User: The target is the PTS sugar transporter subunit IIA from Enterococcaceae.

Target sequence: MRQPILILTHGGWGEHLLASIKMIVGAVEEVYEVPLAPEDNLNDYIERVDQRIKALTWSDQLLILTDIKGGTTSNVALRLSREYQILAISGLNTALLLEAIMKQTAPFTESTGQELLAASQANNVILEIPKIN

Starting nanobody, numbered sequentially along the chain: EVQLVESGGGLVQPGGSLRLSCAASGYTFSTYTNGWYRQAPGKGREFVAAIFNKGFIYYADSVKGRFTISRDNSKNTVYLQMNSLRAEDTAVYYCAALNFATGGSDYWGQGTQVTVSS

Folding the sequences together gives this model.
Amino acid sequence: MRQPILILTHGGWGEHLLASIKMIVGAVEEVYEVPLAPEDNLNDYIERVDQRIKALTWSDQLLILTDIKGGTTSNVALRLSREYQILAISGLNTALLLEAIMKQTAPFTESTGQELLAASQANNVILEIPKIN
Amino acid sequence: EVQLVESGGGLVQPGGSLRLSCAASGYTFSTYTNGWYRQAPGKGREFVAAIFNKGFIYYADSVKGRFTISRDNSKNTVYLQMNSLRAEDTAVYYCAALNFATGGSDYWGQGTQVTVSS
């Protein structure tokens, strides 16, 4: 019933982010990572991501979260969007992944991207101690 | 076995407040994530707020600062205090008990209608 989330990162740090989230929320299911290693060539990485996608079942759009805009991980997600209905969002962080996990109970639709982006951006704040005057 | 019953919905003017309750039975709060979801006419079900089984609280951006989720373990009840209500908050609100473990079952209430209108 839960929709899969695919994570693409340089160096595979997504597994550590997921471990941190599990400390907060407990168990998490249907979250997968295909890390990009320093020695990977582009074609082999595309193939590994494609093979992962073929092993998944989802409704509507497949959600792919990438670490950074303009990087190989994001470019591969965009390349594969030619072949699959993909919703790809860059800037993987705790808030983005948490919001995506809470949305796994329904298909990821066209509006999901903006909702996820808003949640991620809202959690990037300058923390302030209340002023005493 | 597990049952979730929502109450507290109704009609309210913009800027008003409502408090939703979800009476739970058949499970222990600390083993499940308790959440509120909503579904407006013609839209998919949308996440609103959650208390994770370890106590962390998380809100959808659209309701931060206006809604407060809480639970009372002695009454097996989850609450959603909704303040500064807007027309776009109009929806059927569902209480959920979510088990994120592999093979775990999720439970949903039947929903309570919230209508924000002049």

Expert: All structures here are modeled, so every effect on binding is a prediction, not a measurement.

User: In the binder's CDR2, Tyr58 packs against the target's helical Leu98, Glu99 and Met102 and hydrogen-bonds to Glu99. What does tyrosine 58 to isoleucine do?

Expert: Predicted affinity decreases, and no reliable pose emerges. Isoleucine has neither a broad ring nor a hydrogen-bond donor on its side chain, and this site probably needs one or both.

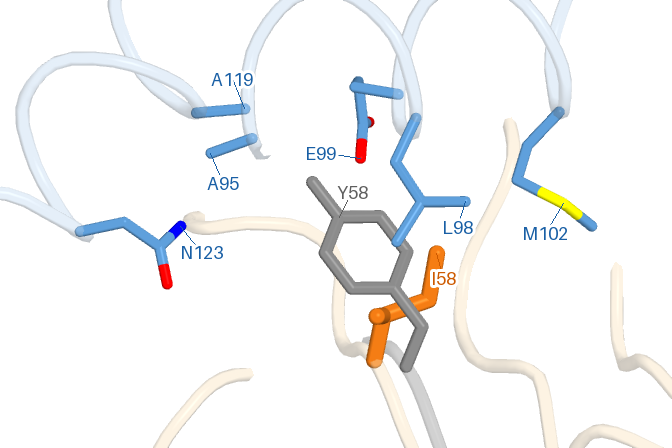
Tyrosine 58 to isoleucine near target Leu98, Glu99 and Met102, with the old side chain gray, the new one orange and target residues blue. Only one of the repeated predictions is pictured each time, with dashes for its possible hydrogen bonds; the text counts only contacts that most of the models share.

User: What about phenylalanine 56 to tryptophan with phenylalanine 100 to leucine? Binder Phe56 rests on target Ile24, and Phe100, in CDR3, on target Arg2, Ala27, Ile101 and Met102.

Expert: The pair underperforms in silico, with no dependable placement. One side chain grows while the other shrinks, and their effects cannot be separated.

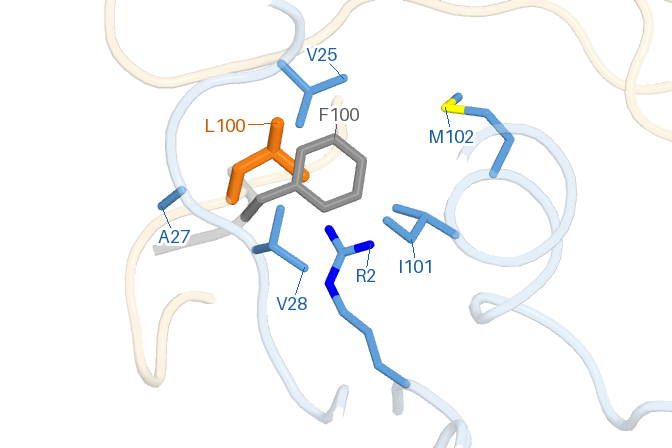
Phenylalanine 100 to leucine near target Arg2, Ala27, Ile101 and Met102.

User: And phenylalanine 100 to proline alone, starting from those same four contacts?

Expert: Predicted affinity is essentially unchanged, so the starting design remains the running best. Pro100 packs only on target Ala27, while binder Leu98 gains packing on target Thr105. The ring at 100 seems dispensable despite its reach.

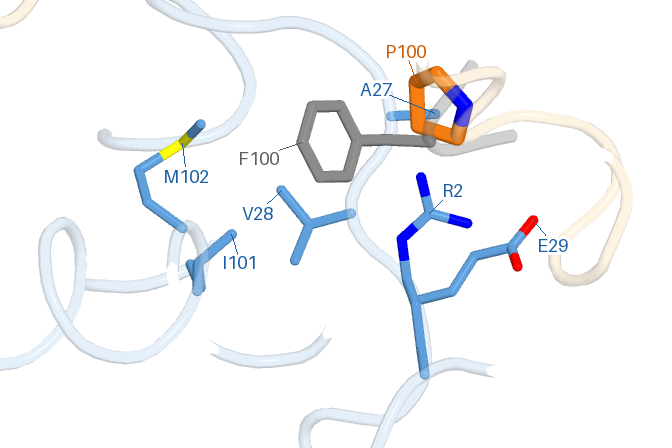
Phenylalanine 100 to proline near target Arg2, Ala27 and Met102.

User: Binder Phe52 covers target Val25, Leu98 and Met102, while binder Leu98 grazes target Arg2 and Met102. How do phenylalanine 52 to threonine and leucine 98 to phenylalanine fare together?

Expert: Predicted affinity decreases, and the pose is uncertain. Small, polar threonine would cover that hydrophobic patch poorly, though either edit could be responsible.

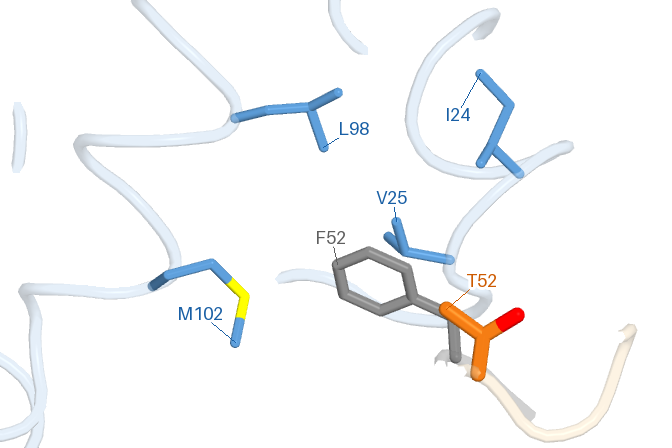
Phenylalanine 52 to threonine near target Val25, Leu98 and Met102, with the variant overlaid on the earlier pose.

User: Binder Tyr59 has no consistent contact with the target. What happens with tyrosine 59 to leucine?

Expert: The variant performs about equally in silico and is not kept. Leu59 makes no lasting contact either. Binder Glu46 no longer sits near the like-charged target Glu115, without evident benefit.

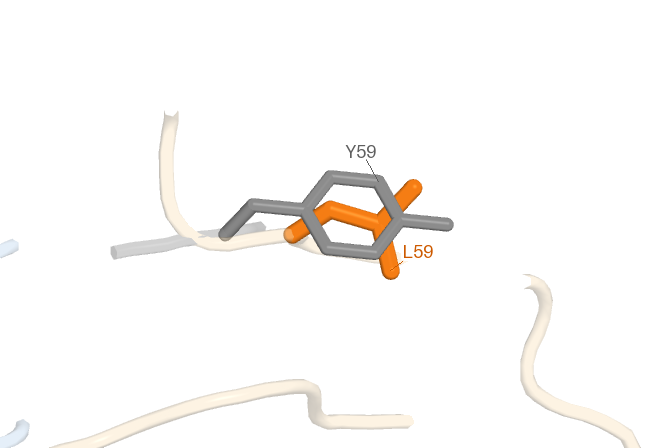
Tyrosine 59 to leucine, with no target residue close enough to be drawn.

User: How about tyrosine 58 to tryptophan, where the tyrosine meets target Leu98, Glu99 and Met102?

Expert: Predicted affinity increases, and this becomes the running best. Trp58 packs on target Ala95, Leu98 and Asn123, leaving Met102 but still hydrogen-bonding to Glu99. Binder Lys64 adds a hydrogen bond to target Asn123. The indole probably suits this helical surface because it offers a wider ring along with a donor, both of which isoleucine lacks.

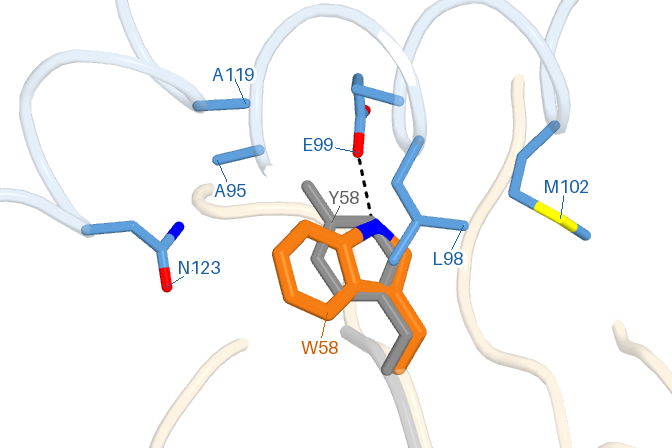
Tyrosine 58 to tryptophan near target Ala95, Leu98, Glu99 and Asn123.

User: With Trp58 carried forward, binder Lys54 in CDR2 just brushes target Met23 and Ile24. What does lysine 54 to phenylalanine do?

Expert: It underperforms the running best in silico and yields no trustworthy pose. Hydrophobic neighbors alone do not seem to make this a good site for a ring.

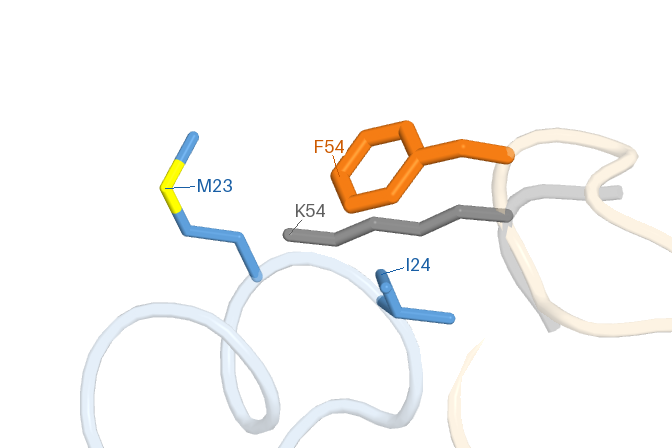
Lysine 54 to phenylalanine near target Met23 and Ile24.

User: And lysine 54 to methionine, at that same light contact?

Expert: Predicted affinity decreases. Met54 only skims target Met23. Both replacements remove the charge, so this probably exposed position may prefer a polar side chain.

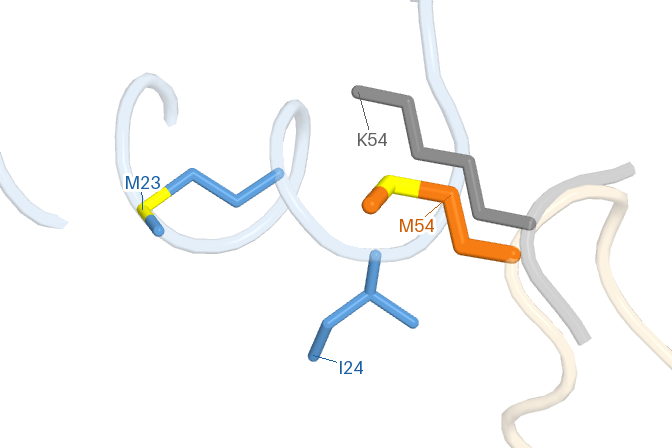
Lysine 54 to methionine near target Met23 and Ile24.

User: In CDR3, binder Leu98 lightly touches target Arg2, Met102 and Thr105, and the backbone of binder Gly103 hydrogen-bonds to target Glu29. What about leucine 98 to isoleucine with glycine 103 to serine?

Expert: Together they underperform in silico. Ser103 keeps the bond, and Ile98 no longer reaches target Met102. Binder Asn99 gains a backbone hydrogen bond to target Arg2, but binder Phe100 stops packing on target Arg2 and Ala27. Either edit might be shifting the loop.

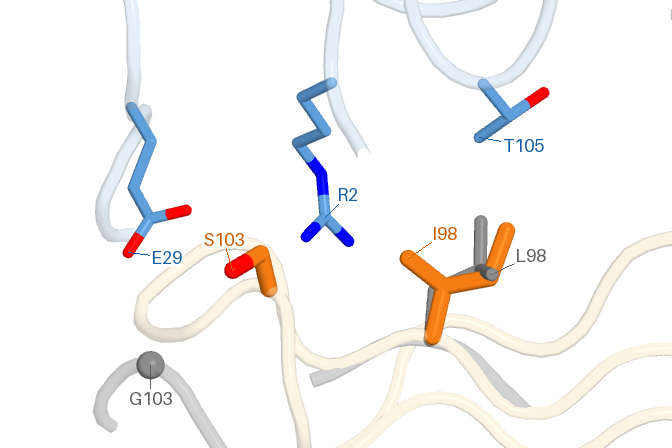
Leucine 98 to isoleucine and glycine 103 to serine near target Arg2, Glu29 and Thr105, with the old binder overlaid on the new pose.

User: What of leucine 98 to phenylalanine alone, given the leucine's three faint contacts?

Expert: There is a decrease in predicted affinity. Binder Phe98 merely grazes target Arg2 and Met102, so the added bulk brings no real packing. This edit may also have contributed to the earlier result with Thr52.

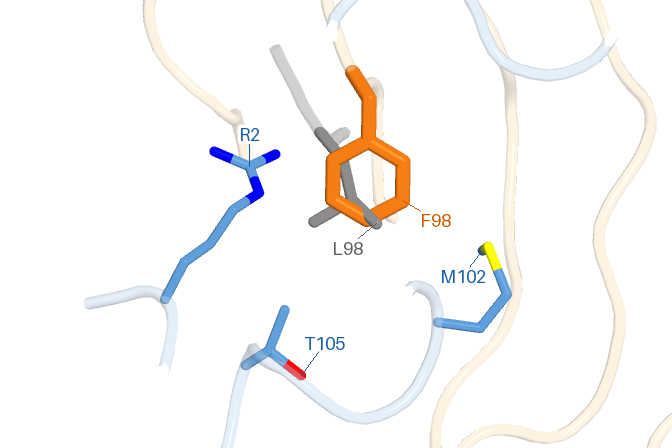
Leucine 98 to phenylalanine near target Arg2, Met102 and Thr105.

User: Binder Phe100 now packs on target Arg2, Ala27 and Met102. What follows from phenylalanine 100 to glycine?

Expert: Predicted affinity holds about level, and the running best stands. Gly100 sits lightly against target Ala27 and Val28, while binder Asn99 gains a backbone hydrogen bond to target Arg2. As with proline, the loop appears able to compensate for the missing ring.

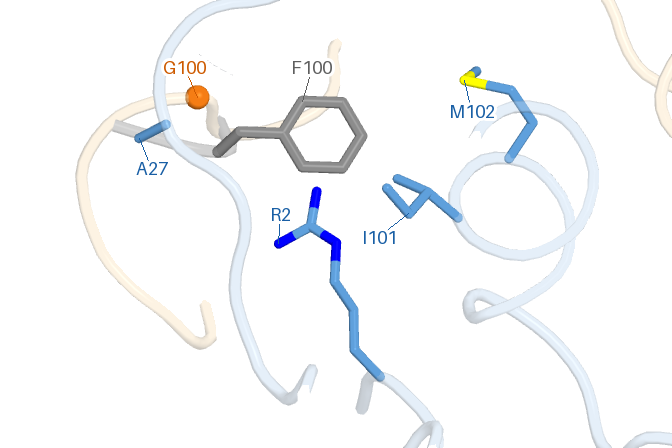
Phenylalanine 100 to glycine near target Arg2, Ala27 and Met102.

User: And leucine 98 to asparagine, where the leucine skims target Arg2, Met102 and Thr105?

Expert: This variant underperforms in silico. Asn98 retains only a faint contact with target Arg2, and binder Phe100 loses its packing on target Ala27. Since both a larger and a more polar residue fare worse, leucine's shape may help position CDR3.

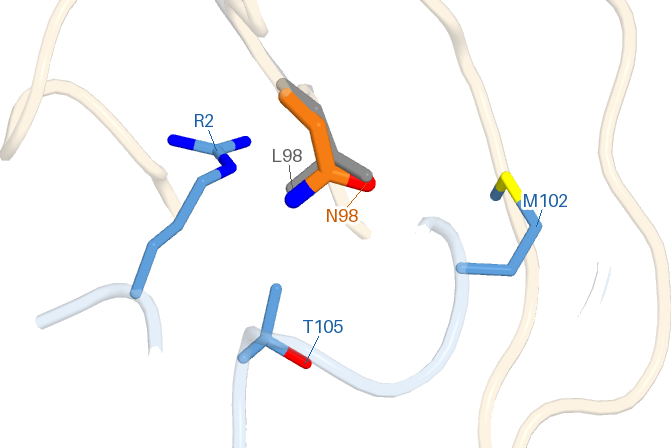
Leucine 98 to asparagine near target Arg2, Met102 and Thr105.

User: Binder Asp106, in CDR3, forms a salt bridge with target Arg2, which Phe100 touches along with Ala27 and Met102. What about phenylalanine 100 to aspartate with aspartate 106 to valine?

Expert: Predicted affinity decreases. Asp100 packs only on target Ala27, Val106 trades the salt bridge for packing on target Thr105, and binder Lys64 loses its bond to target Asn123. The cost could come from the lost bridge or from putting a charge near hydrophobic residues.

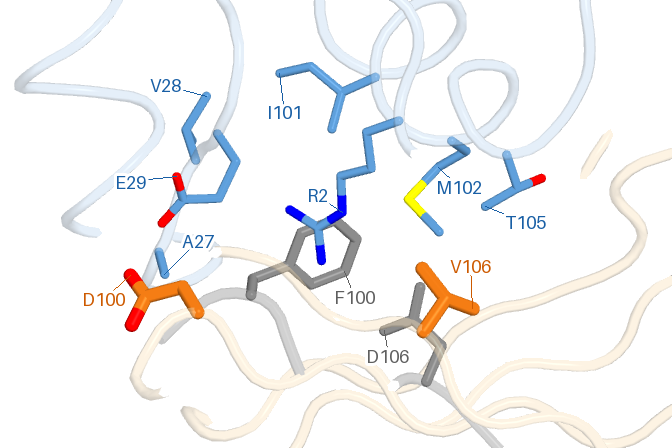
Phenylalanine 100 to aspartate and aspartate 106 to valine near target Arg2, Ala27 and Thr105.

User: How does glycine 103 to isoleucine fare, given the glycine's backbone bond to target Glu29?

Expert: In silico, it underperforms. Ile103 keeps the bond and adds packing on Glu29, so the contacts do not explain the result. A bulky, branched residue may strain the loop.

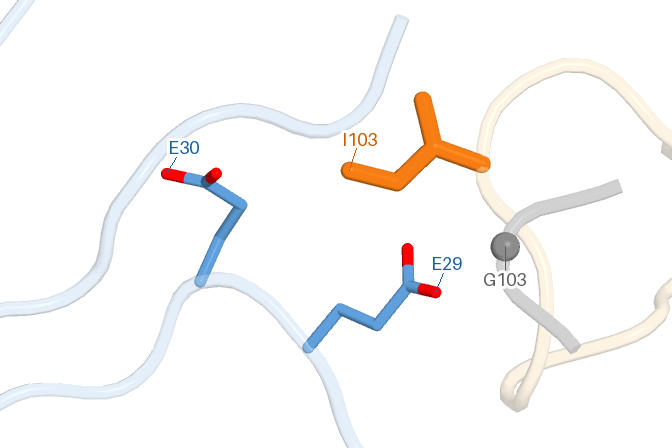
Glycine 103 to isoleucine near target Glu29 and Glu30.

User: Binder Thr102 brushes target Glu29, and Asp106 pairs with target Arg2. What do threonine 102 to valine and aspartate 106 to phenylalanine do?

Expert: Predicted affinity decreases sharply, with no credible pose. Two polar CDR3 residues turn hydrophobic beside charged target loops, a plausible mismatch, but neither edit is isolated.

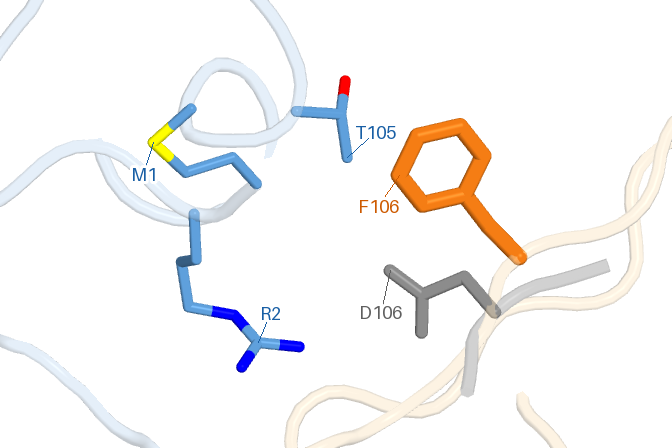
Aspartate 106 to phenylalanine near target Met1, Arg2 and Thr105.

User: Binder Phe52 now lies on target Val25 and Met102. What about phenylalanine 52 to leucine?

Expert: The edit underperforms in silico. Leu52 touches more of the target, namely Ile24, Val25, Leu98 and Met102, although binder Lys64 loses its bond to target Asn123. The flat ring probably fits this patch better, and a longer list of contacts need not mean a better fit.

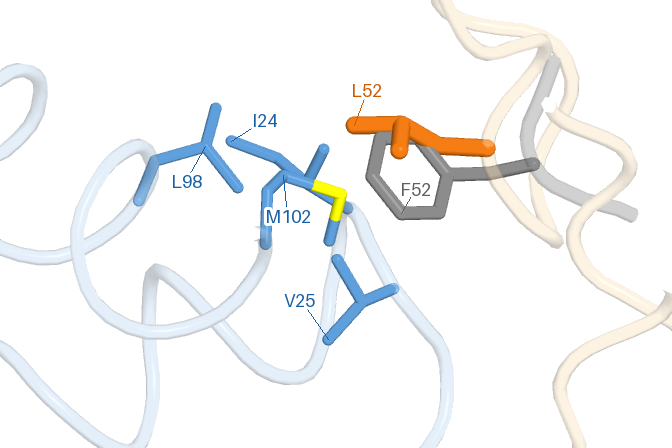
Phenylalanine 52 to leucine near target Ile24, Val25, Leu98 and Met102.

User: And glycine 103 to serine alone, at the backbone bond to target Glu29?

Expert: Predicted affinity stays about the same, and the edit is not kept. Ser103 only grazes Glu29, and binder Phe100 stops packing on target Ala27. Serine's tolerance suggests that Ile98 drove the decrease when the two came together.

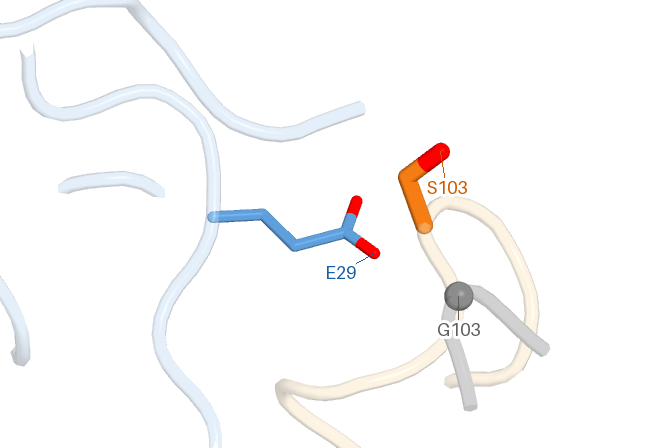
Glycine 103 to serine near target Glu29.

User: Binder Asn53, in CDR2, faintly contacts target Val25, and Asp106 has its salt bridge to target Arg2. What about asparagine 53 to proline with aspartate 106 to tyrosine?

Expert: Predicted affinity increases greatly, making this the running best. Pro53 has no stable target contact, while Tyr106 packs on target Arg2 and Thr105. In the binder's framework, Tyr37 swaps its hydrogen bond to the backbone of target Met102 for packing on Thr105, and Arg45 gains a backbone hydrogen bond to Thr105. Binder Phe56 reaches target Leu98, though the Lys64 bond and Phe100's packing on target Arg2 are lost.

Proline may stiffen CDR2, and tyrosine may lie against the arginine while keeping a polar tip that valine and phenylalanine lack. Neither edit can take the credit alone, and every replacement at 106 comes with a second edit.

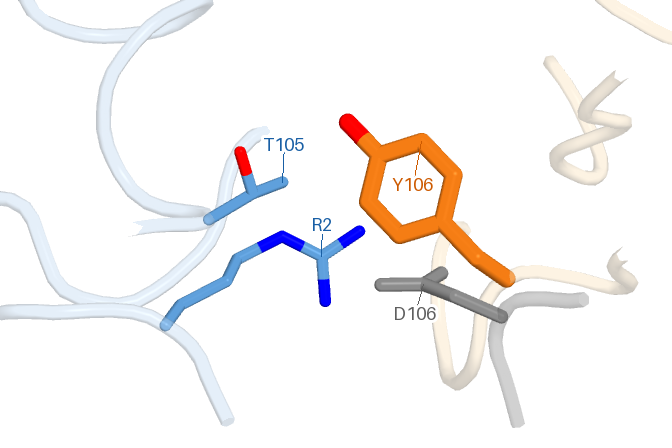
Aspartate 106 to tyrosine near target Arg2 and Thr105.

User: Which design is best overall, and what does this target want from a binder?

Expert: The design with Pro53, Trp58 and Tyr106 far outperforms the start in silico, with moderate confidence in its modeled interface.

Its sequence is: EVQLVESGGGLVQPGGSLRLSCAASGYTFSTYTNGWYRQAPGKGREFVAAIFPKGFIWYADSVKGRFTISRDNSKNTVYLQMNSLRAEDTAVYYCAALNFATGGSYYWGQGTQVTVSS

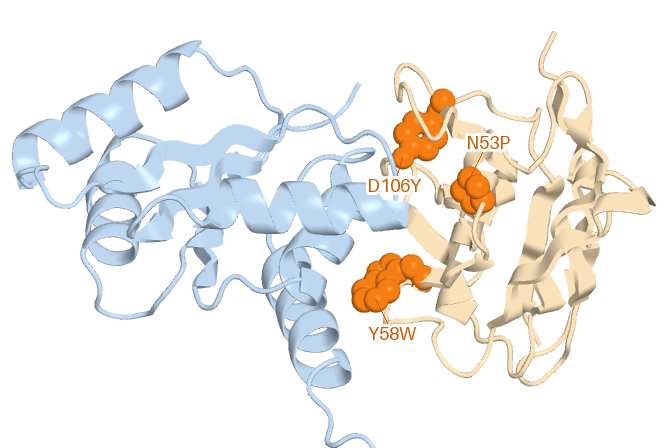
The final complex, with the target pale blue, the binder pale orange and side chains that differ from the start as orange spheres.

The predictions favor aromatic side chains over the target's helical patch of Ile24, Val25, Leu98 and Met102, supplied by binder Phe47, Phe52, Phe56 and Trp58. Position 58 does best with a broad ring that can also donate a hydrogen bond to target Glu99. At the target's Arg2 and Thr105, they favor binder Tyr106, paired with Pro53, over the original salt bridge, with binder Tyr37 and Arg45 also meeting Thr105.

They also favor keeping leucine at binder position 98, lysine at 54 and a small residue at 103, while 100 tolerates proline or glycine in the variants tried. They disfavor aliphatic replacements for the rings at 52 and 58, hydrophobic residues at 54, bulk at 103, and making 102 and 106 purely hydrophobic together.